The starting design was an 80-residue helical minibinder against a DUF2383 domain-containing protein from Filimonas zeae.

Starting design: DLRERLDELLREVVRLAAGYPSAFLRLVRFADSSSASSEEEREIHRAFARLRPENDGETGEELQEKINEVMEVARELRRS

Target: MHKIQPMSNASIPLFLLRDLAIINGERVVKYQQIKRTGEKLELDMAGILSDMIQQSVVYQQELTDKISQLDGISMHAKKPGEVYHLWEEEQVMPEGRGRLQFLTFCEKEEQALQRAYRTVLEHVQAHEDIQFLLERHESDIDYELDHLARYRNAL

Predicted complex (target, then binder):
């Protein structure tokens, strides 16, 4: 039995995965900034924000590993594309000094990330292993949003 | 302030070097640390040097300049 050759790397929109990797890298820096601010305000948010940081690190690493498997080094030092810029336009800061405002900020950031993933998923439907990776990340993001909502409701 | 500039420089680095998160994370940890040795600084430079073989010289120079700025601002922040 002879299977049709898998899709070539030339047909894979690897620049979309790079945009998601950049987004997750910037999330690491941003959540660390917010964590420092929350500690100064004594909001007891360090655990939640450390989890967001660690998840962003993991997502960035998995995306970069996938890019390397498919194309190697050619993605280095290239400018961000449209998915990154659409995500950047949604970026916000906490709108107050309390836990509610910080949790609302976290929810908005996770929703922005989810939208970026959904946009990329629309363009990788014929790439099963990429689709599986991104759907797993999106499932984790849904779980995080549920967790954040429960925490907010317990206020 | 210096912390805000440091955070902005780190975001610029990730946009230039998205393809190597382990090197980027070394730089983030260096920027957060209260002290650093000469060996740690050399390890950061070595980690990023591996990213240059396929870059044009202008992009690689921009990345190197941003890494140097991160390290300079981080050292200045530690002194303050």
């Amino acid at each position: 039995m002879h299977k049709i050759q898998p899709m070539s790397n030339a047909s894979i929109p690897l620049f979309l995965l790079r945009d998601l990797a950049i987004i997750n890298g910037e999330r690491v820096v941003k959540y660390q900034q917010i964590k420092r601010t929350g500690e100064k305000l004594e909001l007891d948010m360090a655990g939640i924000l450390s989890d967001m940081i660690q998840q962003s690190v993991v997502y960035q690493q998995e995306l970069t590993d996938k890019i390397s498997q498919l194309d190697g080094i050619s993605m280095h030092a290239k400018k961000p594309g449209e998915v990154y810029h659409l995500w950047e336009e949604e970026q916000v800061m906490p709108e107050g000094r309390g836990r509610l405002q910080f949790l609302t900020f976290c929810e908005k950031e996770e929703q922005a990330l989810q939208r970026a993933y959904r946009t990329v998923l629309e363009h990788v439907q014929a790439h099963e292993d990429i689709q599986f990776l991104l759907e797993r990340h999106e499932s984790d993001i849904d779980y995080e949003l549920d967790h954040l909502a429960r925490y907010r409701n317990a206020l | 302030d210096l912390r805000e500039r440091l955070d902005e420089l780190l975001r610029e680095v990730v946009r230039l070097a998205a393809g190597y998160p382990s090197a980027f994370l070394r730089l983030v940890r260096f920027a957060d640390s209260s002290s650093a040795s000469s060996e740690e600084e050399r390890e950061i430079h070595r980690a990023f040097a591996r990213l240059r073989p396929e870059n044009d010289g202008e992009t690689g120079e921009e990345l190197q300049e941003k890494i140097n700025e991160v390290m300079e601002v981080a050292r200045e922040l530690r002194r303050s």

The binder's first two helices made most of the interface. Helix 1 lay across target G25, E26 and V29, while helix 2 reached target V57, Q60 and Q61. Binder D7 and D32 formed salt bridges with target R36. All structures and binding outcomes here came from computation, not measurement. Each step was compared with the parent sequence, the best design up to that point.

## Step 1: A18->L + R75->D

The first change was A18->L + R75->D, and predicted binding improved. In the loop after helix 1, A18 had touched only target I22; leucine also reached target R18 and A21. Position 75, in helix 4, made no lasting contact, so the added nonpolar packing was the likelier cause, though it was not tested alone. Both mutations were kept.

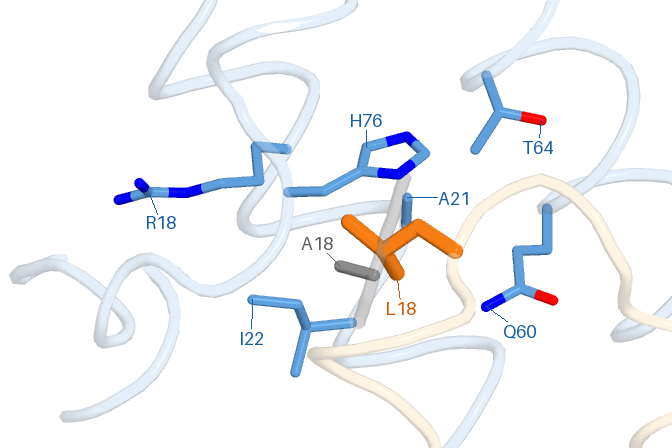
A18->L beside target R18, A21 and I22, with the old side chain gray, the new one orange and target residues blue. Only one of the repeated predictions is pictured each time, with dashes for its possible hydrogen bonds; some don't hold up in repeat predictions, and the text doesn't count them.

## Step 2: P21->Y + S22->N

Following P21->Y + S22->N, the complex showed far weaker predicted binding. Early in helix 2, P21 had rested against target V57, Q60 and Q61, while S22 grazed V57. The variant could not be placed reliably, perhaps because tyrosine was too bulky for proline's site. It was discarded.

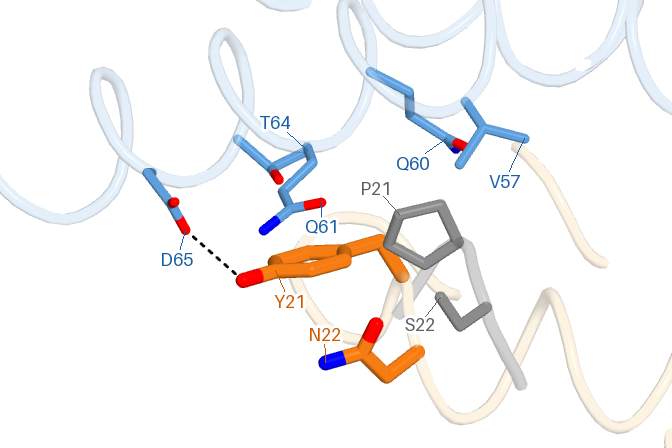
P21->Y + S22->N near target V57, Q60 and Q61.

## Step 3: D7->S + V28->E

If D7->S + V28->E were made, the model indicated, binding would be severely compromised. Binder D7 had hydrogen-bonded to target Q33, and binder V28, in helix 2, had packed against target Q32. No dependable arrangement emerged. Losing the bond or partly burying a charge could have been responsible, and neither mutation was kept.

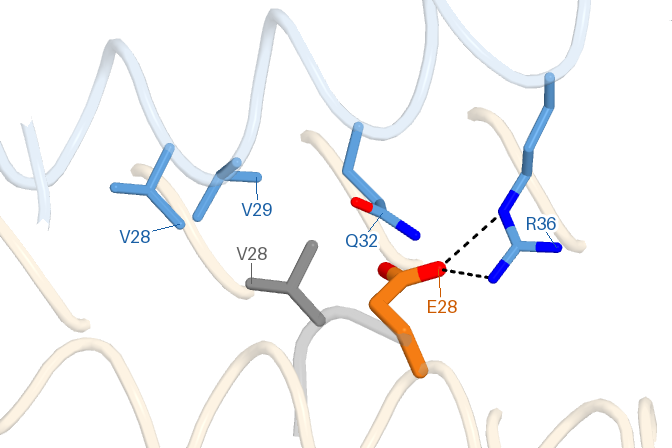
Binder V28->E near target V29, Q32 and R36.

## Step 4: S34->Q + T59->V

The S34->Q + T59->V variant was predicted to bind worse and was dropped. Loop residue 34 gained a glancing contact with target R36, while residue 59, in helix 4, lost one with target A77. These marginal changes did not explain the decline.

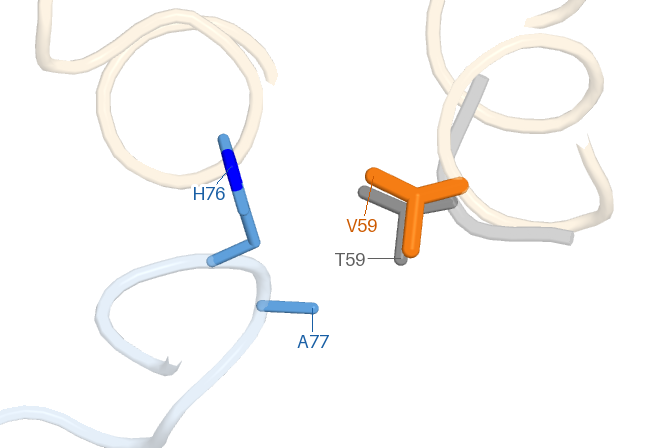
T59->V near target H76 and A77.

## Step 5: V14->A + D32->N

Next came V14->A + D32->N, modelled as a much looser binder than the parent sequence. V14, in helix 1, had covered target I22 and G25, whereas alanine only brushed G25. Glycine has no side chain, so shrinking its partner plausibly left a gap. N32 still touched target R36 but lacked the salt bridge. The two effects could not be separated, and the pair was rejected.

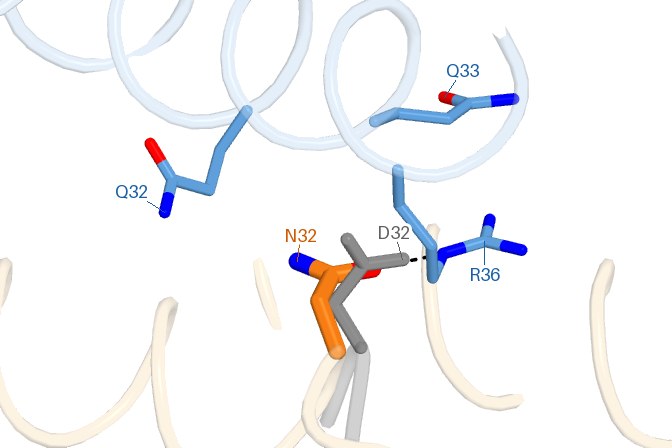
D32->N near target Q32, Q33 and R36.

## Step 6: L25->R + E58->A

In the model, L25->R + E58->A appeared to leave the binder far worse at binding. L25, in helix 2, had leaned on target V57, while E58, in helix 4, had no stable partner. The variant found no convincing position, possibly because a charged side chain suited that nonpolar contact poorly. The parent sequence stood.

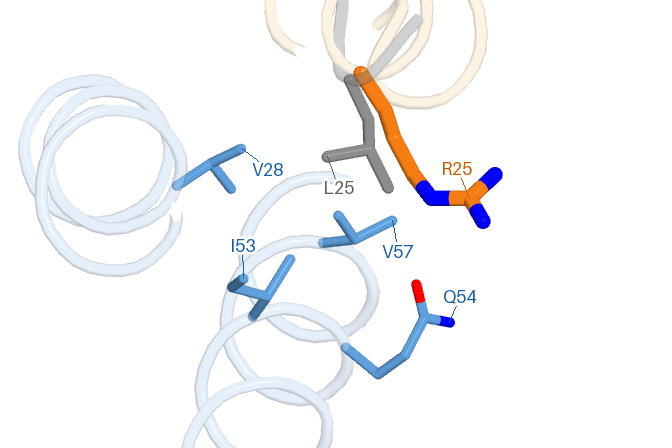
L25->R, overlaid on the parent's pose, near target V28, I53 and V57.

## Step 7: R15->M + E54->K

The binder received R15->M + E54->K, with essentially no change in predicted binding. Methionine lost R15's salt bridge to target E26 and backbone hydrogen bond to A77, but still packed against target I22 and P80 and added K79. Residue 54, in helix 3, lost a faint touch on target I73. New packing may have offset the losses. Neither mutation was retained.

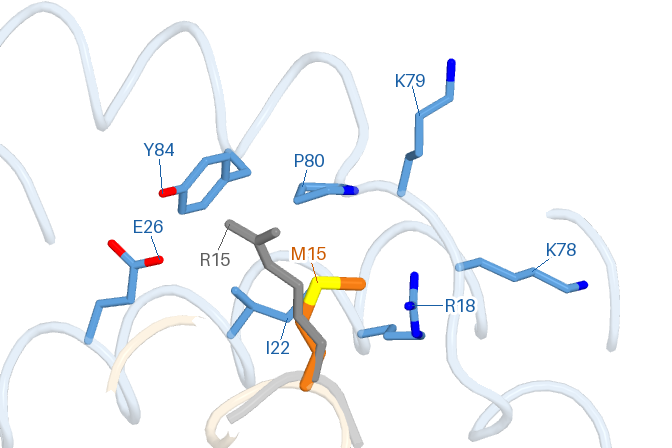
R15->M near target I22, E26, K79 and P80.

## Step 8: R11->V + L18->I

After R11->V + L18->I, computed binding was about the same. Valine, in helix 1, kept the contact with target E26 and added V29; isoleucine held target R18 and I22 but lost A21. Branched nonpolar residues seemed acceptable at both sites, but the parent sequence remained.

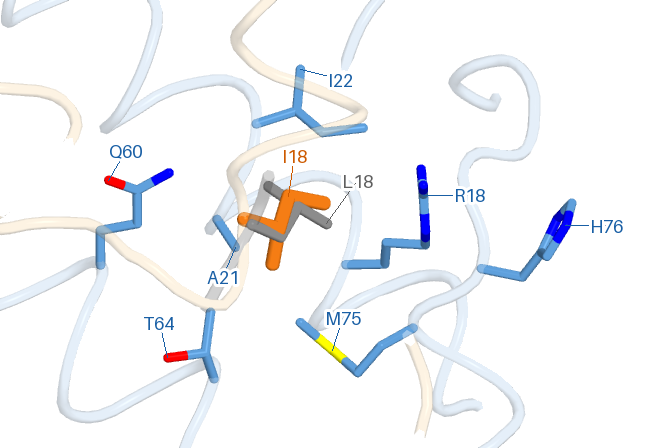
L18->I near target R18, A21 and I22.

## Step 9: S34->W + R52->L

Were S34->W + R52->L introduced, binding would be expected to suffer greatly. Neither loop position 34 nor helix 3 position 52 consistently touched the target, before or after, so the contacts offered no explanation. The pair was set aside.

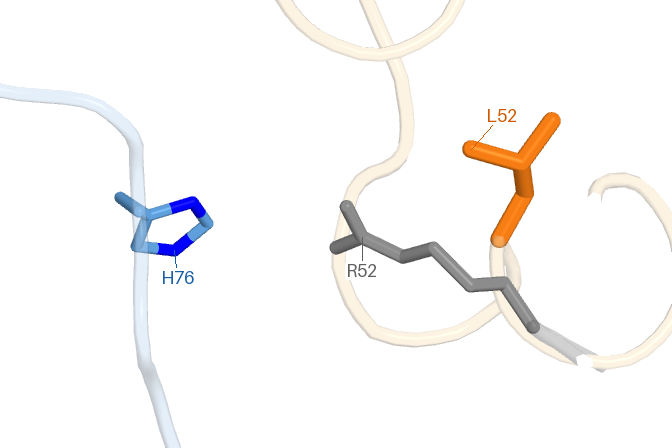
R52->L with target H76.

## Step 10: F24->L + D32->S

The F24->L + D32->S variant was predicted to bind better and became the parent sequence. In helix 2, leucine retained target V28 and V29 and added G25. Serine gave up the salt bridge to target R36, which was thus dispensable in this setting. Elsewhere, binder G19 gained backbone hydrogen bonds to target Q60 and Q61, and binder R29 met target Q32. The smaller side chains may have let the binder settle more snugly.

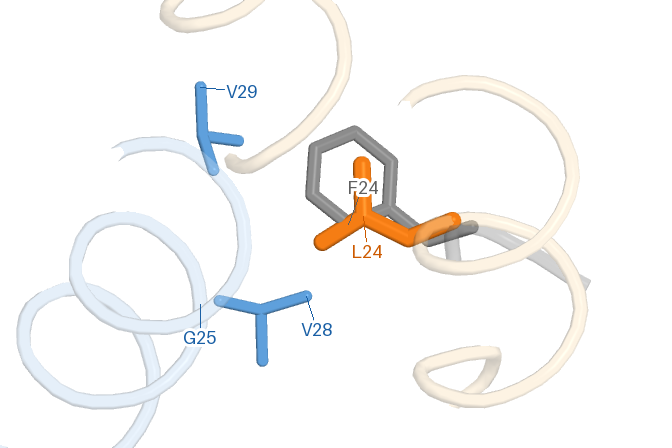
F24->L beside target G25, V28 and V29.

## Step 11: P21->E + R29->Y

The next pair, P21->E + R29->Y, gave a far looser binder by prediction. Glutamate hydrogen-bonded to target T64 but lost proline's contact with target V57, and binder L18 and G19 both let go of target Q60. Tyrosine, in helix 2, touched target Q32 as arginine had. This suggested a disturbance around position 21, and both mutations were dropped.

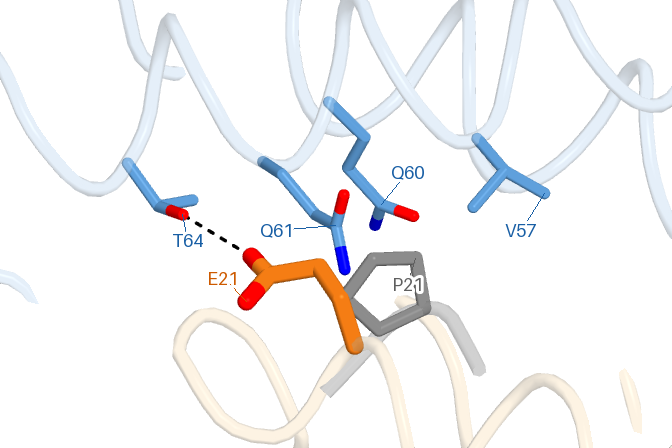
P21->E near target V57, Q60, Q61 and T64.

## Step 12: L10->A + L18->F

As modelled, L10->A + L18->F made binding much worse. L10, in helix 1, had covered target V29, and L18 had nestled among target A21, I22 and Q60. With no trustworthy placement, either lost packing from alanine or crowding by phenylalanine remained plausible. Neither was kept.

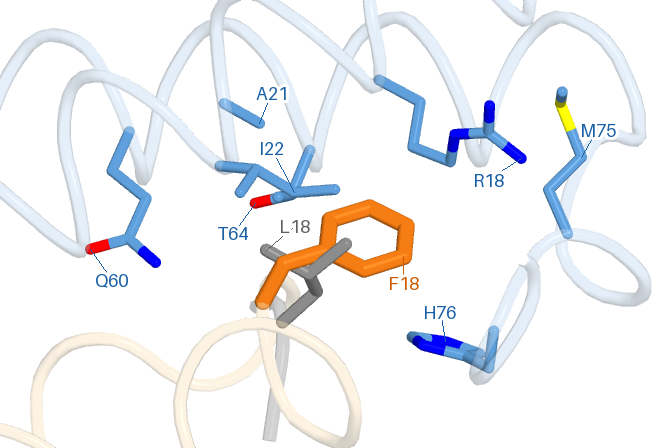
L18->F near target A21, I22 and Q60.

## Step 13: G19->Y + P21->H

The change G19->Y + P21->H brought a steep decline in predicted binding. Tyrosine reached target T64 and M75 but lost glycine's backbone bonds to target Q60 and Q61; histidine retained only Q61. Glycine permits unusual backbone angles and proline restricts them, so replacing both may have reshaped the turn into helix 2. The variant was discarded.

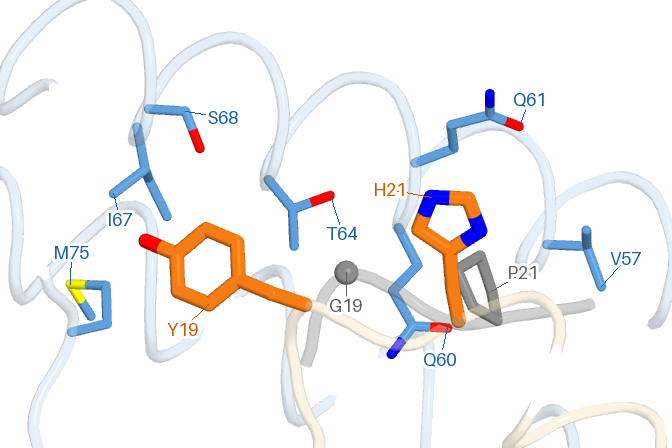
G19->Y + P21->H near target Q60, Q61, T64 and M75.

## Step 14: S22->Q + S34->P

Following S22->Q + S34->P, modelled binding was roughly unchanged. Glutamine only skimmed target Q54 and V57, proline lost a light touch on target R36, and binder L25 picked up target Q32. Both mutated sites looked peripheral, and the parent sequence stayed.

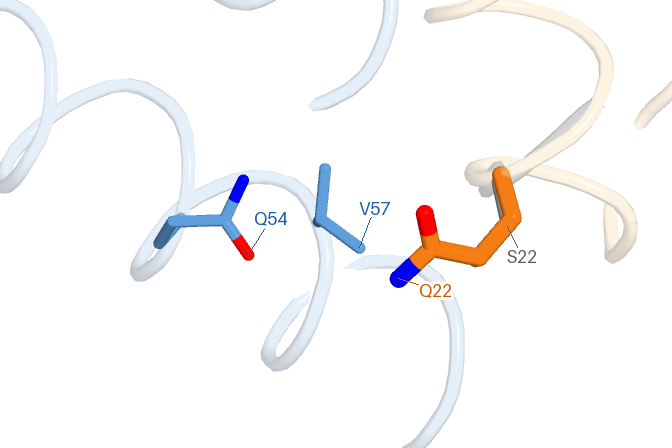
S22->Q near target Q54 and V57.

## Step 15: L51->V + N55->L

If L51->V + N55->L were made, binding would be expected to improve. N55, in the loop after helix 3, had lacked a steady partner; leucine packed against target H76, whose ring offers a flat surface to nonpolar groups. Binder L25 also gained target Q32. Position 51 made no lasting contact either way, pointing to L55 without proving it. Both mutations were carried forward.

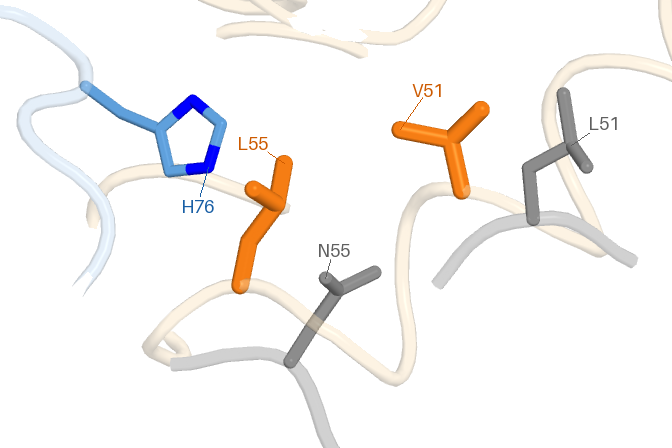
L51->V + N55->L with target H76.

## Step 16: L18->A + L25->E

The L18->A + L25->E variant was computed to bind far worse, and its placement was uncertain. L18 had contacted target R18, A21, I22 and Q60, and L25 target V28, Q32 and I53. Trimming one leucine and replacing the other with a charge probably undermined both patches. The pair was rejected.

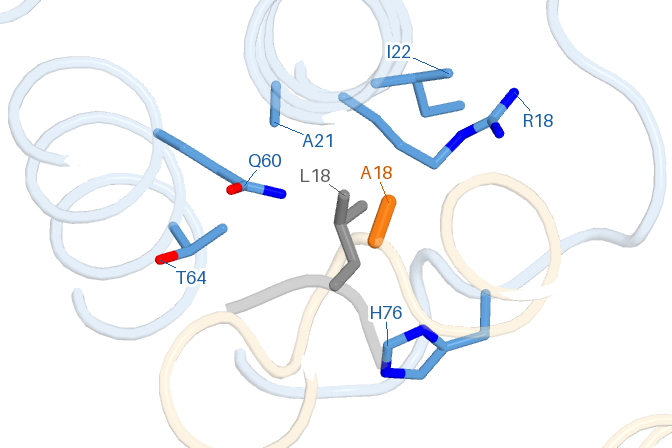
L18->A near target R18, A21, I22 and Q60.

## Step 17: L16->F + L25->F

L16->F + L25->F yielded a much looser predicted binder than the parent sequence. F16, in helix 1, kept the backbone bond to target H76 and added A77. F25, however, lost target V28 and I53, and binder V14 and L18 also shed contacts. A rigid ring at 25 may have fitted poorly and shifted the binder. Neither mutation was adopted.

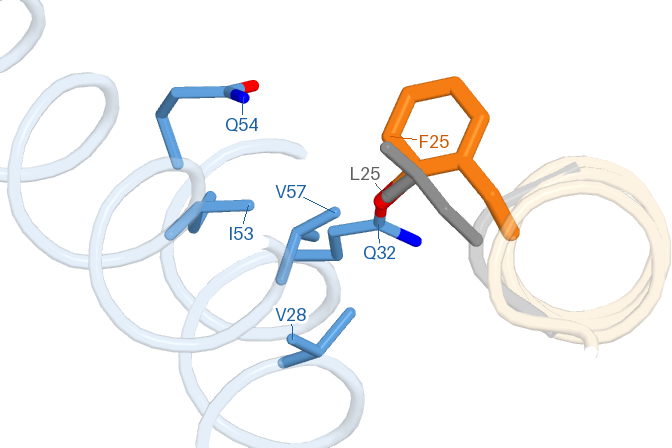
L25->F near target V28, Q32 and I53.

## The resulting design

The best design came from step 15. It carried A18->L + F24->L + D32->S + L51->V + N55->L + R75->D and was predicted to bind far better than the start, with a confidently modelled interface.

Final sequence: DLRERLDELLREVVRLALGYPSALLRLVRFASSSSASSEEEREIHRAFARVRPELDGETGEELQEKINEVMEVADELRRS

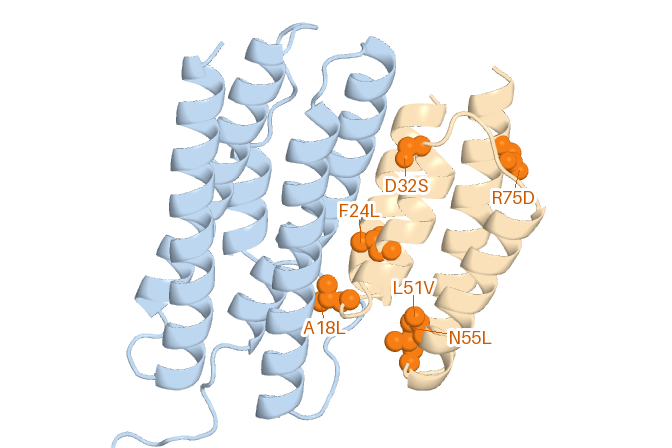
The final complex, with the target pale blue, the binder pale orange and side chains that differ from the start as orange spheres.

Since mutations came in pairs, single-position preferences remained inferences. The predictions favored medium-sized aliphatic side chains on the binder: V14 over target I22 and G25, leucine or isoleucine at 18 against target R18 and I22, L24 and L25 across target V28, V29 and I53, and L55 on target H76. They also favored keeping binder G19 and P21 against target Q60 and Q61, and binder L10 and V28 against target V29.

The salt bridges from binder positions 15 and 32 appeared replaceable. The changes to avoid, judging from the predictions, were alanine at 10, 14 or 18, aromatic rings at 18, 19, 21 or 25, and charges at 21, 25 or 28.